A lone tryptophan, set near the end of a helix among glutamates and hydrophobic side chains, is the most distinctive residue of the site considered here. The target was an Hpt domain-containing protein from Poseidonocella sedimentorum, and the binder was a nanobody. All structures, and all gains, losses and ties in binding, were computational estimates rather than measurements.

Target sequence: MGKVSELRRTECAGLEAAPLEILTRVLDPYQAEEVLCNALEELAVRLGHLERICAARDEAGIRMAASGVSKVAGRLGMIRLVQVAGDLQQSLSNDDQVARAAIEARLMRLGEASLMAFWERQEYGC

Starting nanobody: EVQLVESGGGLVQAGGSLRLSCVASGIYRMFARLAWYRQPPGNERDWVATIRFRRTKEADSVKGRFTVSRDNAKNTLYLQMNSLEPEDTATYYCWDLIRKIWGQGTLVTVSS

A model of the two together, with the target as the first chain:
Amino acid sequence: MGKVSELRRTECAGLEAAPLEILTRVLDPYQAEEVLCNALEELAVRLGHLERICAARDEAGIRMAASGVSKVAGRLGMIRLVQVAGDLQQSLSNDDQVARAAIEARLMRLGEASLMAFWERQEYGC
Amino acid sequence: EVQLVESGGGLVQAGGSLRLSCVASGIYRMFARLAWYRQPPGNERDWVATIRFRRTKEADSVKGRFTVSRDNAKNTLYLQMNSLEPEDTATYYCWDLIRKIWGQGTLVTVSS
Repeated sequence: MGKVSELRRTECAGLEAAPLEILTRVLDPYQAEEVLCNALEELAVRLGHLERICAARDEAGIRMAASGVSKVAGRLGMIRLVQVAGDLQQSLSNDDQVARAAIEARLMRLGEASLMAFWERQEYGC
Repeated sequence: EVQLVESGGGLVQAGGSLRLSCVASGIYRMFARLAWYRQPPGNERDWVATIRFRRTKEADSVKGRFTVSRDNAKNTLYLQMNSLEPEDTATYYCWDLIRKIWGQGTLVTVSS
């Protein structure tokens, strides 16, 4: 069992009880699925947008897009993604393009990993 | 960077079956609304089926004959087409509603 699998198992075990997971406990199965699906779709859209904005080097756009990622990720309990999105926002005050690019790449990788882990939990259980 | 590649089209006799595949690059596709459309020769693209998470919906014209499904491990969207009719002849396209990306299309020809 790899390190990524251990982290997913820990997250599934309720270590990161997300606001949306708490809310969905009082919804019927159909409503709960809609809430979670909407949040996952929104995160995917925001990550794709952020990727395009980073490629265009639009710094004002990056700040706004990273903030959007952070908000949705927070509702989903993706604490590491929230932190890296915050790091990206803070990096915009620095004059180090190499460091910023590294954070951007990390955010995109972690975003994809977080979506995959969350999806696997919903499809196959924890 | 995200691409959709359809496959599985071909010539088939009426009453036959085909399974179309749409393979996606990039992880984001698995959470998007994914759809099959078809474009009969000389006509506009028509919606065929949509999948979102575990839910599917098919157009009335193909309901009961076509089934859409997804294999997340392979990032592949499927369209199982049974009881094919000549009117099903079309180029079939995969569509990612979130990223607004079409695939290249795969031709299905149903002969009488």

Residues were numbered sequentially along each chain, without an antibody numbering scheme. Each mutant was made from, and compared with, the current lead, initially the starting nanobody.

## Mutant 1

The binder was changed from Ile27 to Val in CDR1 and from Phe53 to Ile in CDR2. The starting nanobody could not be placed reliably on the target, so neither residue had known partners. The predicted outcome was essentially no change in binding. These hydrophobic exchanges left the pose uncertain and were not kept.

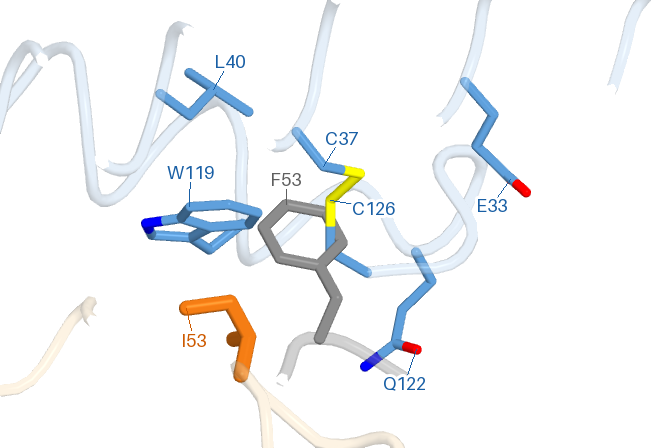
Phe53 to Ile near target Cys37, Leu40 and Trp119, with the old side chain gray, the new one orange and target residues blue. The close-ups each come from a single predicted structure, whose polar contacts are dashed; some don't hold up in repeat predictions, and the text doesn't count them.

## Mutant 2

Tyr28 to Ala and Arg33 to Tyr in CDR1 were combined with Arg52 to Asn in CDR2, all at positions without assigned contacts. The current lead was predicted to remain the better binder. The mutant had lost an aromatic ring at 28 and two positive charges, but with no settled pose the cause was unclear.

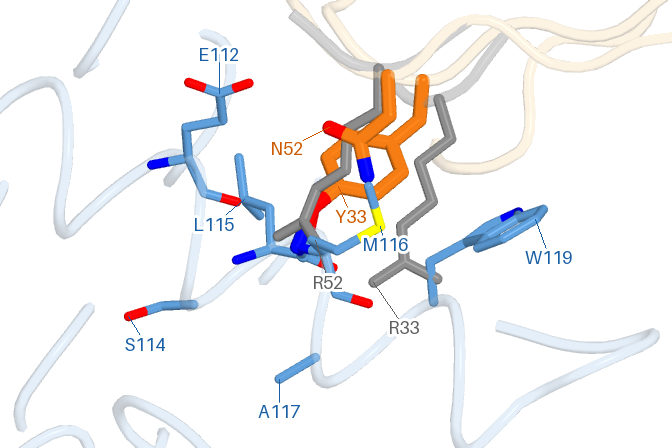
Arg33 to Tyr and Arg52 to Asn, with target Glu112, Leu115, Met116 and Trp119.

## Mutant 3

Phe31 to Thr in CDR1 accompanied Phe53 to His and Arg54 to Leu in CDR2, again with the original partners unknown. The predicted affinity trailed that of the current lead. No dependable interface emerged to explain this.

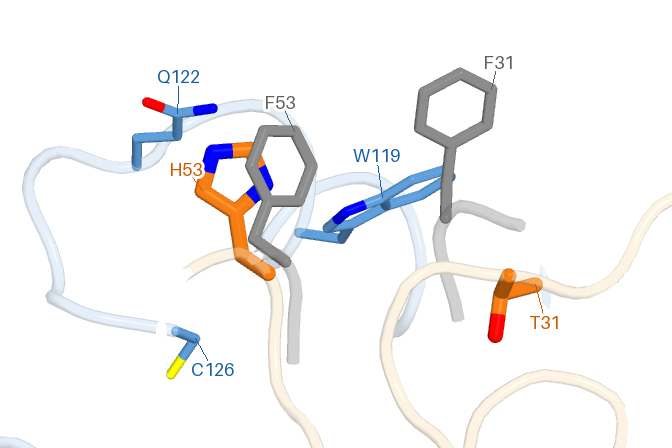
Phe53 to His and Phe31 to Thr, with target Trp119, Gln122 and Cys126.

## Mutant 4

The mutations were Phe31 to Asp, Arg54 to His and Arg55 to Tyr, the last two in CDR2. None of the old residues had defined contacts. The computed result was a decline in binding. Placement stayed uncertain, although a shift toward negative charge might have suited this glutamate-rich target poorly.

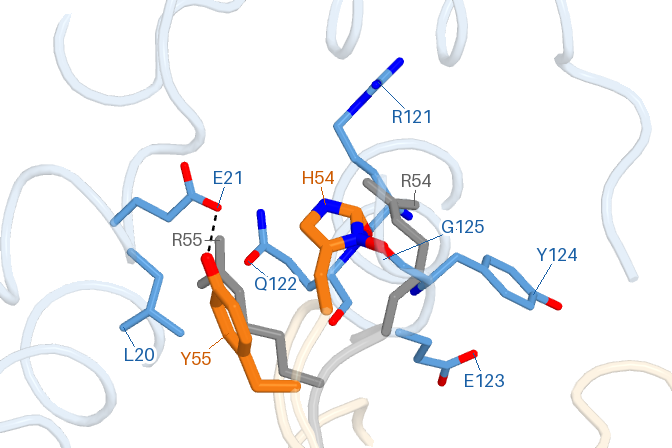
Arg54 to His and Arg55 to Tyr, with target Glu21, Arg121, Glu123 and Tyr124.

## Mutant 5

Arg33 to Tyr and Arg55 to Glu replaced two binder arginines whose partners were unresolved. The current lead was expected to bind better than this mutant. Charge was again a possible reason, though no reliable pose was available to support it.

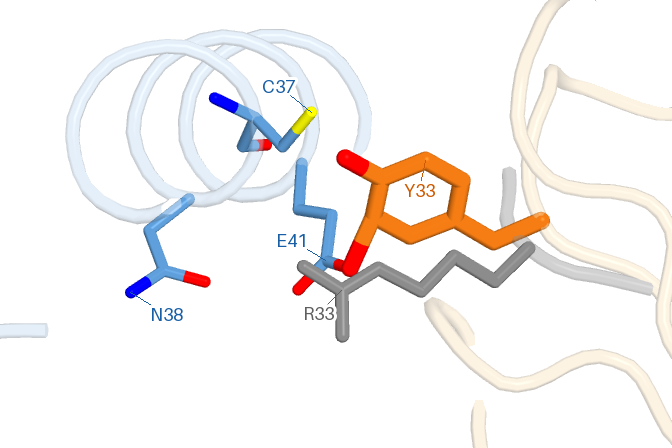
Arg33 to Tyr, with target Cys37, Asn38 and Glu41.

## Mutant 6

Arg33 to Trp, Phe53 to Leu and Arg55 to Tyr altered three residues with no established contacts. The modelled affinity fell short of the current lead's. Trading arginines for aromatic rings had not produced a defined interface, and the loss could not be traced to one mutation.

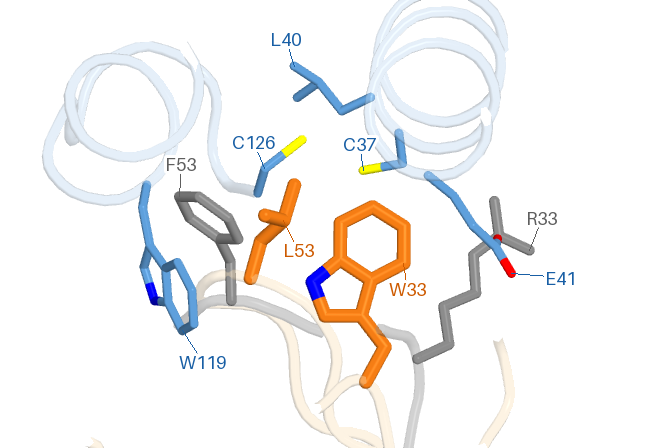
Phe53 to Leu and Arg33 to Trp, with target Leu40, Glu41 and Trp119.

## Mutant 7

Met30 to Leu and Phe31 to Trp in CDR1 were paired with Arg55 to Lys, with the former partners still unknown. Predicted binding was about unchanged. Each mutation preserved the general character of its side chain, perhaps explaining the tie, and the pose remained unresolved.

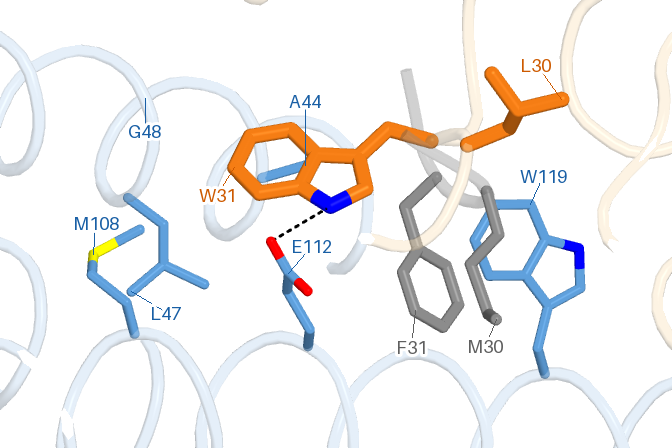
Phe31 to Trp and Met30 to Leu, with target Ala44, Leu47, Glu112 and Trp119.

## Mutant 8

Phe53 to Ala and Arg54 to His changed adjacent CDR2 residues that lacked assigned contacts. The current lead was computed to be the stronger binder. The mutant could not be positioned with confidence either, so the decline went unexplained.

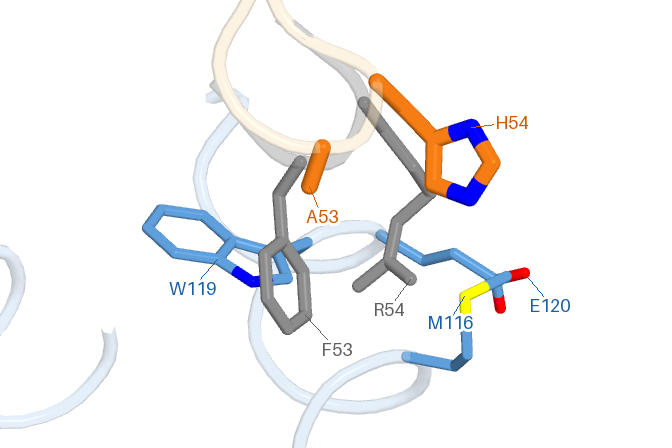
Arg54 to His and Phe53 to Ala, with target Met116, Trp119 and Glu120.

## Mutant 9

Phe31 to Leu and Arg33 to Thr shortened two CDR1 side chains of undetermined role. The predicted affinity roughly equalled that of the current lead. A tie between two poorly placed designs said little about either position, and the starting nanobody remained the lead.

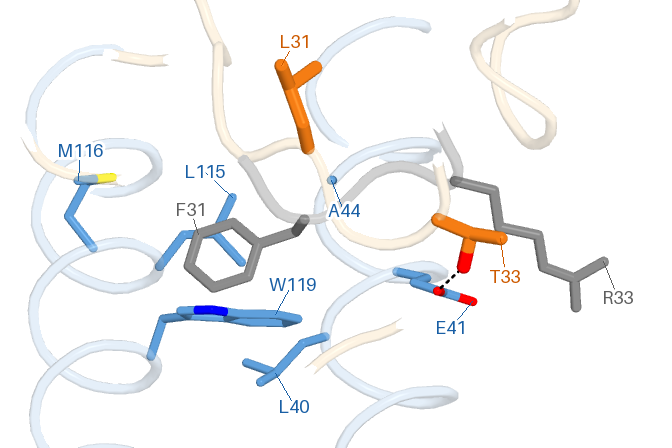
Phe31 to Leu and Arg33 to Thr, with target Glu41, Ala44, Leu115 and Trp119.

## Mutant 10

Phe53 to Arg in CDR2 was combined with Arg99 to Gln in CDR3, and neither old residue had known partners. The predicted outcome was improved binding, and the mutant became the current lead.

A defined pose now appeared. Binder Arg53 lay against target Trp119 and formed a backbone-to-backbone hydrogen bond with target Cys126, while binder Gln99 rested on target Val45. Arginine can stack on an indole ring while offering charge to an acidic surface, and neutral glutamine may have been easier to accommodate beside valine. Neither mutation was tested alone.

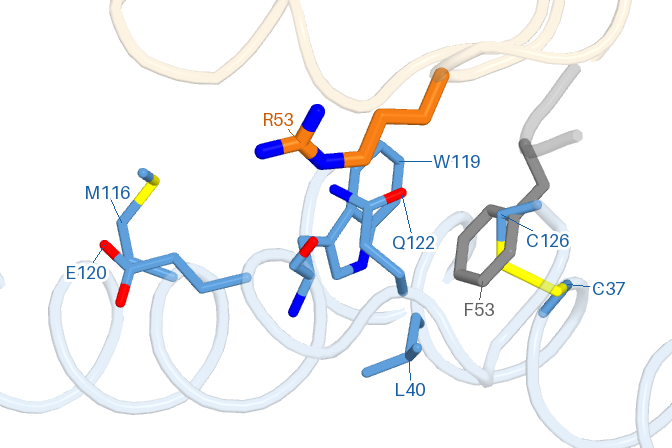
Phe53 to Arg, with target Cys37, Trp119, Glu120 and Cys126.

## Mutant 11

Arg33 to Ser removed a binder side chain that had hydrogen-bonded to target Asn38 and both packed against and formed a salt bridge with target Glu41. The current lead was predicted to bind far better than the mutant. The defined pose was lost, suggesting that this interface depended on the reach and charge of Arg33 at that stage.

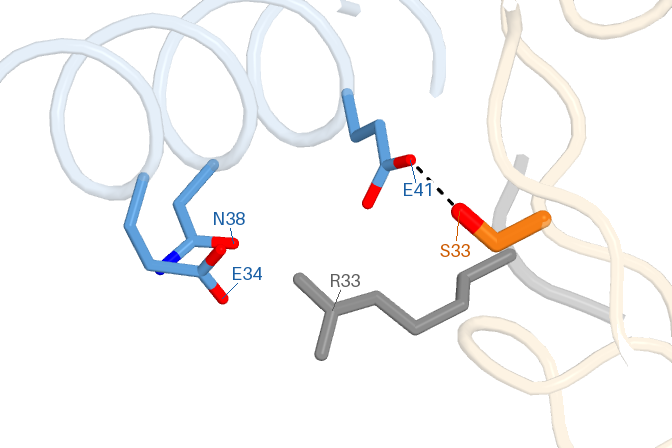
Arg33 to Ser, with target Glu34, Asn38 and Glu41.

## Mutant 12

CDR1 received Tyr28 to Trp, Met30 to Lys and Ala32 to Leu. Tyr28 had contacted target Ala44, Leu47, Gly48, Glu112 and Leu115 and hydrogen-bonded to the Met108 backbone, whereas the other two had no steady partners. The predicted affinity far exceeded that of the current lead, and all three mutations were kept.

Trp28 gave up the Ala44 contact and the backbone bond, but added packing against target Met108 and Gly111 and a hydrogen bond to Glu51. Its larger ring probably made good use of the room left by the target's two glycines. Lys30 formed a salt bridge with target Glu112, and Leu32 reached target Glu41 and Val45. Binder Phe31 and Arg52 also gained contacts, with target Glu112 and Cys126 respectively. The benefit could not be divided among the mutations.

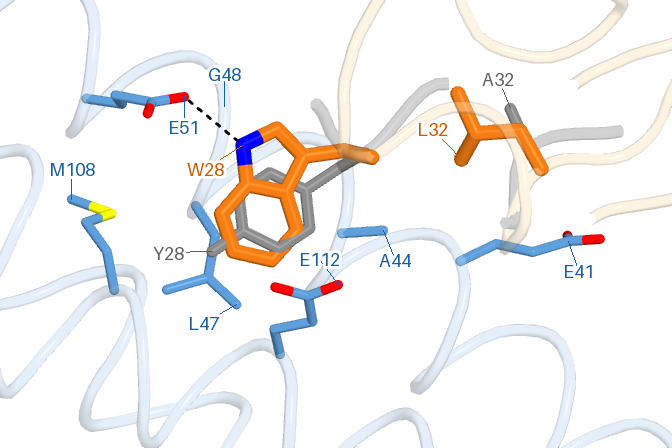
Tyr28 to Trp and Ala32 to Leu, with target Glu41, Leu47, Gly48, Glu51 and Met108.

## Mutant 13

Ile98 to Val trimmed a CDR3 residue that had leaned on target Glu41 and Val45. The computed outcome was stronger binding, and the mutation was carried forward. Val98 touched only Glu41, while binder Arg33 gained a backbone hydrogen bond to Glu41 and lost its bond to target Asn38. The smaller side chain may have let CDR1 settle more favorably against the helix.

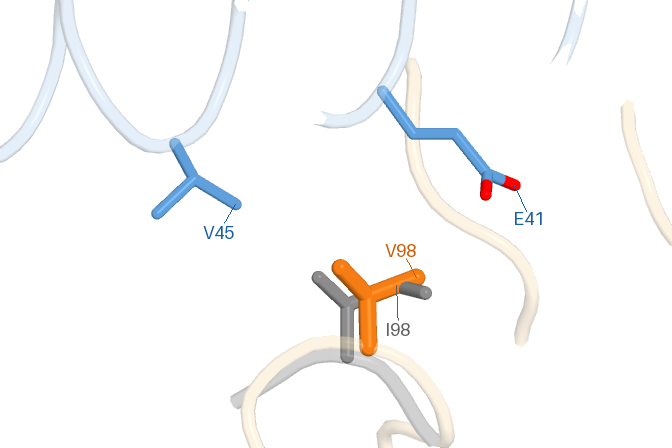
Ile98 to Val, with target Glu41 and Val45.

## Mutant 14

Phe31 to Trp was paired with Arg54 to Tyr. Phe31 had nestled among target Ala44, Glu112, Leu115, Met116 and Trp119, and Arg54 had made a backbone-to-backbone hydrogen bond with Cys126. The current lead was expected to remain the better binder.

Trp31 kept those contacts except Glu112. Tyr54 retained the backbone bond and added packing against target Trp119, Glu123 and Cys126, but binder Arg53 lost a hydrogen bond to the Trp119 backbone. Extra bulk at 31 or lost charge at 54 may have outweighed the new packing.

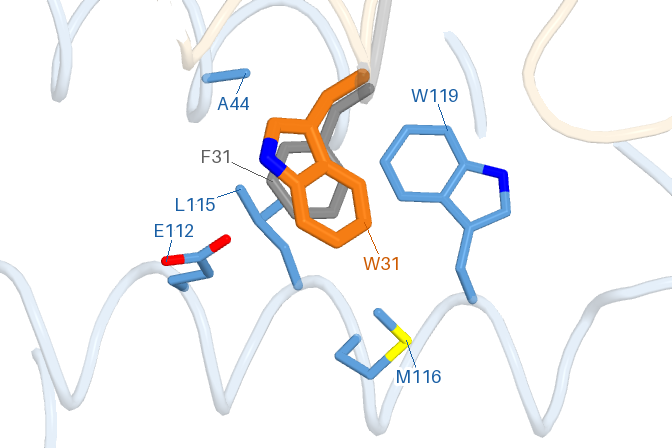
Phe31 to Trp, with target Ala44, Glu112, Leu115, Met116 and Trp119.

## Mutant 15

The mutations were Phe31 to Thr, Arg52 to Tyr and Val98 to Ile. Phe31 had occupied the patch just described, and Val98 had touched target Glu41. Binder Arg52 had formed salt bridges with target Glu34 and Glu41, hydrogen-bonded to Asn38 and contacted Cys37 and Cys126.

The predicted affinity trailed far behind that of the current lead, and no reliable pose remained. Threonine probably covered too little of the hydrophobic patch, and tyrosine could not form salt bridges. Restoring Ile98 also undid the earlier gain, so the causes were not separable.

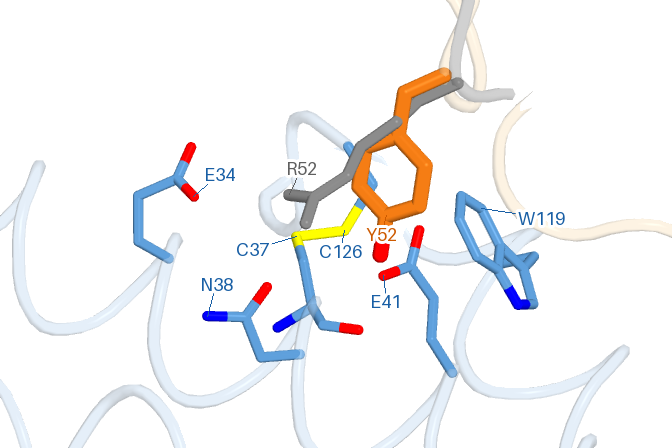
Arg52 to Tyr, with target Glu34, Cys37, Asn38 and Glu41.

## Mutant 16

The binder was changed from Trp28 to Asn, Lys30 to Met and Arg52 to Leu. Trp28 had spanned the target surface around Gly48 and Gly111, Lys30 had paired with target Glu112, and Arg52 had bridged target Glu34 and Glu41. The predicted outcome was a large decline in binding, with loss of the pose. Removing a broad ring and both charged anchors at once was the likely cause.

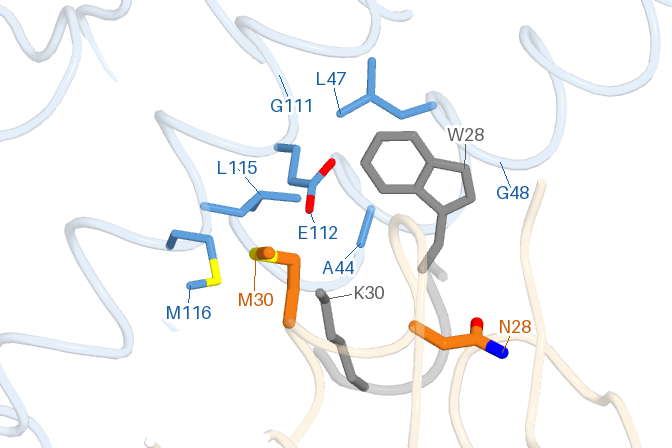
Trp28 to Asn and Lys30 to Met, with target Leu47, Gly48, Gly111 and Glu112.

## Mutant 17

Arg33 to Ser was combined with Leu34 to Met in CDR1. Arg33 had engaged target Glu41 through packing, a salt bridge and a backbone hydrogen bond, while Leu34 had no steady target contact. The mutant was predicted to outperform the current lead and replaced it.

Ser33 kept the backbone bond and made a further hydrogen bond to Glu41, whereas Met34 stayed out of steady contact. Binder Arg53 gained a salt bridge with target Glu33 and hydrogen bonds to the Phe118 and Arg121 backbones. Binder Arg55 lost its salt bridge with Glu33, and Arg52 and Arg53 released target Cys126.

Serine at 33 had been very unfavorable in mutant 11. The strengthened CDR1 interface may since have made the arginine dispensable, although an indirect effect of Met34 could not be excluded.

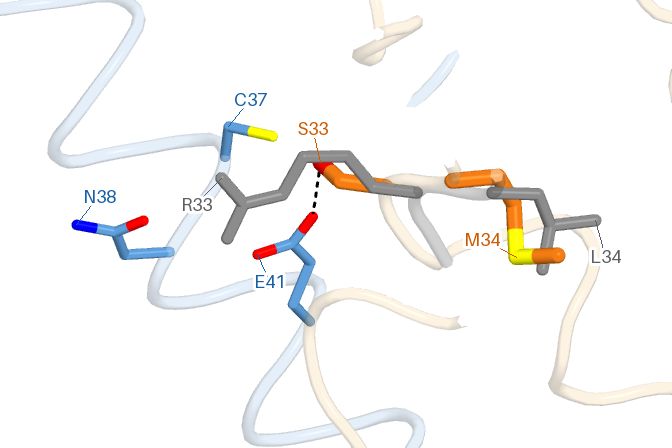
Arg33 to Ser and Leu34 to Met, with target Cys37, Asn38 and Glu41.

## Design and target preferences

Mutant 17 was the best design overall, with a confidently modelled interface and far better predicted binding than the start. It carried Trp28, Lys30, Leu32, Ser33, Met34, Arg53, Val98 and Gln99.

Final nanobody: EVQLVESGGGLVQAGGSLRLSCVASGIWRKFLSMAWYRQPPGNERDWVATIRRRRTKEADSVKGRFTVSRDNAKNTLYLQMNSLEPEDTATYYCWDLVQKIWGQGTLVTVSS

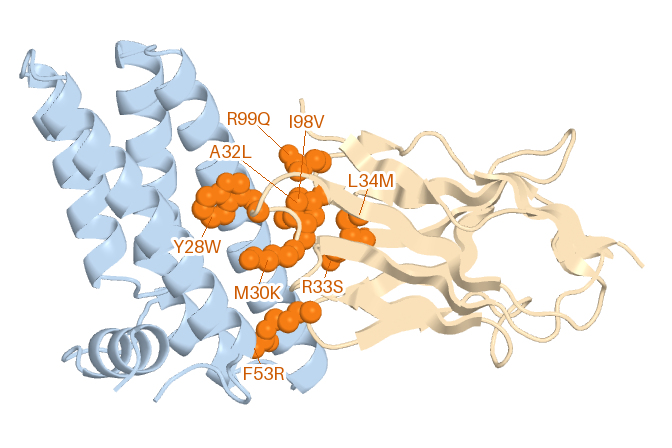
The final complex, with the target pale blue, the binder pale orange and side chains differing from the start as orange spheres.

The predictions favored hydrophobic CDR1 side chains against the target's helices: tryptophan at 28 over Gly48 and Gly111, phenylalanine at 31 beside Leu115, Met116 and Trp119, and leucine at 32 against Val45. In CDR3, they favored valine over isoleucine at 98, and neutral glutamine at 99 accompanied the first defined pose.

Around this core, the predictions favored positive charge. Binder Lys30 paired with target Glu112, Arg52 with Glu34 and Glu41, Arg53 with Glu33, and Arg55 with Glu34. Binder Arg53 also lay against target Trp119 and, with Arg54, hydrogen-bonded to the backbone at the end of that helix.

The predictions disfavored combinations that shrank the rings at 28 or 31 while removing Arg52, as well as pairing tryptophan at 31 with tyrosine at 54. Position 33 depended on its surroundings: the models favored keeping a bond to target Glu41, and accepted serine there only in a design with the strengthened CDR1, Val98 and Met34.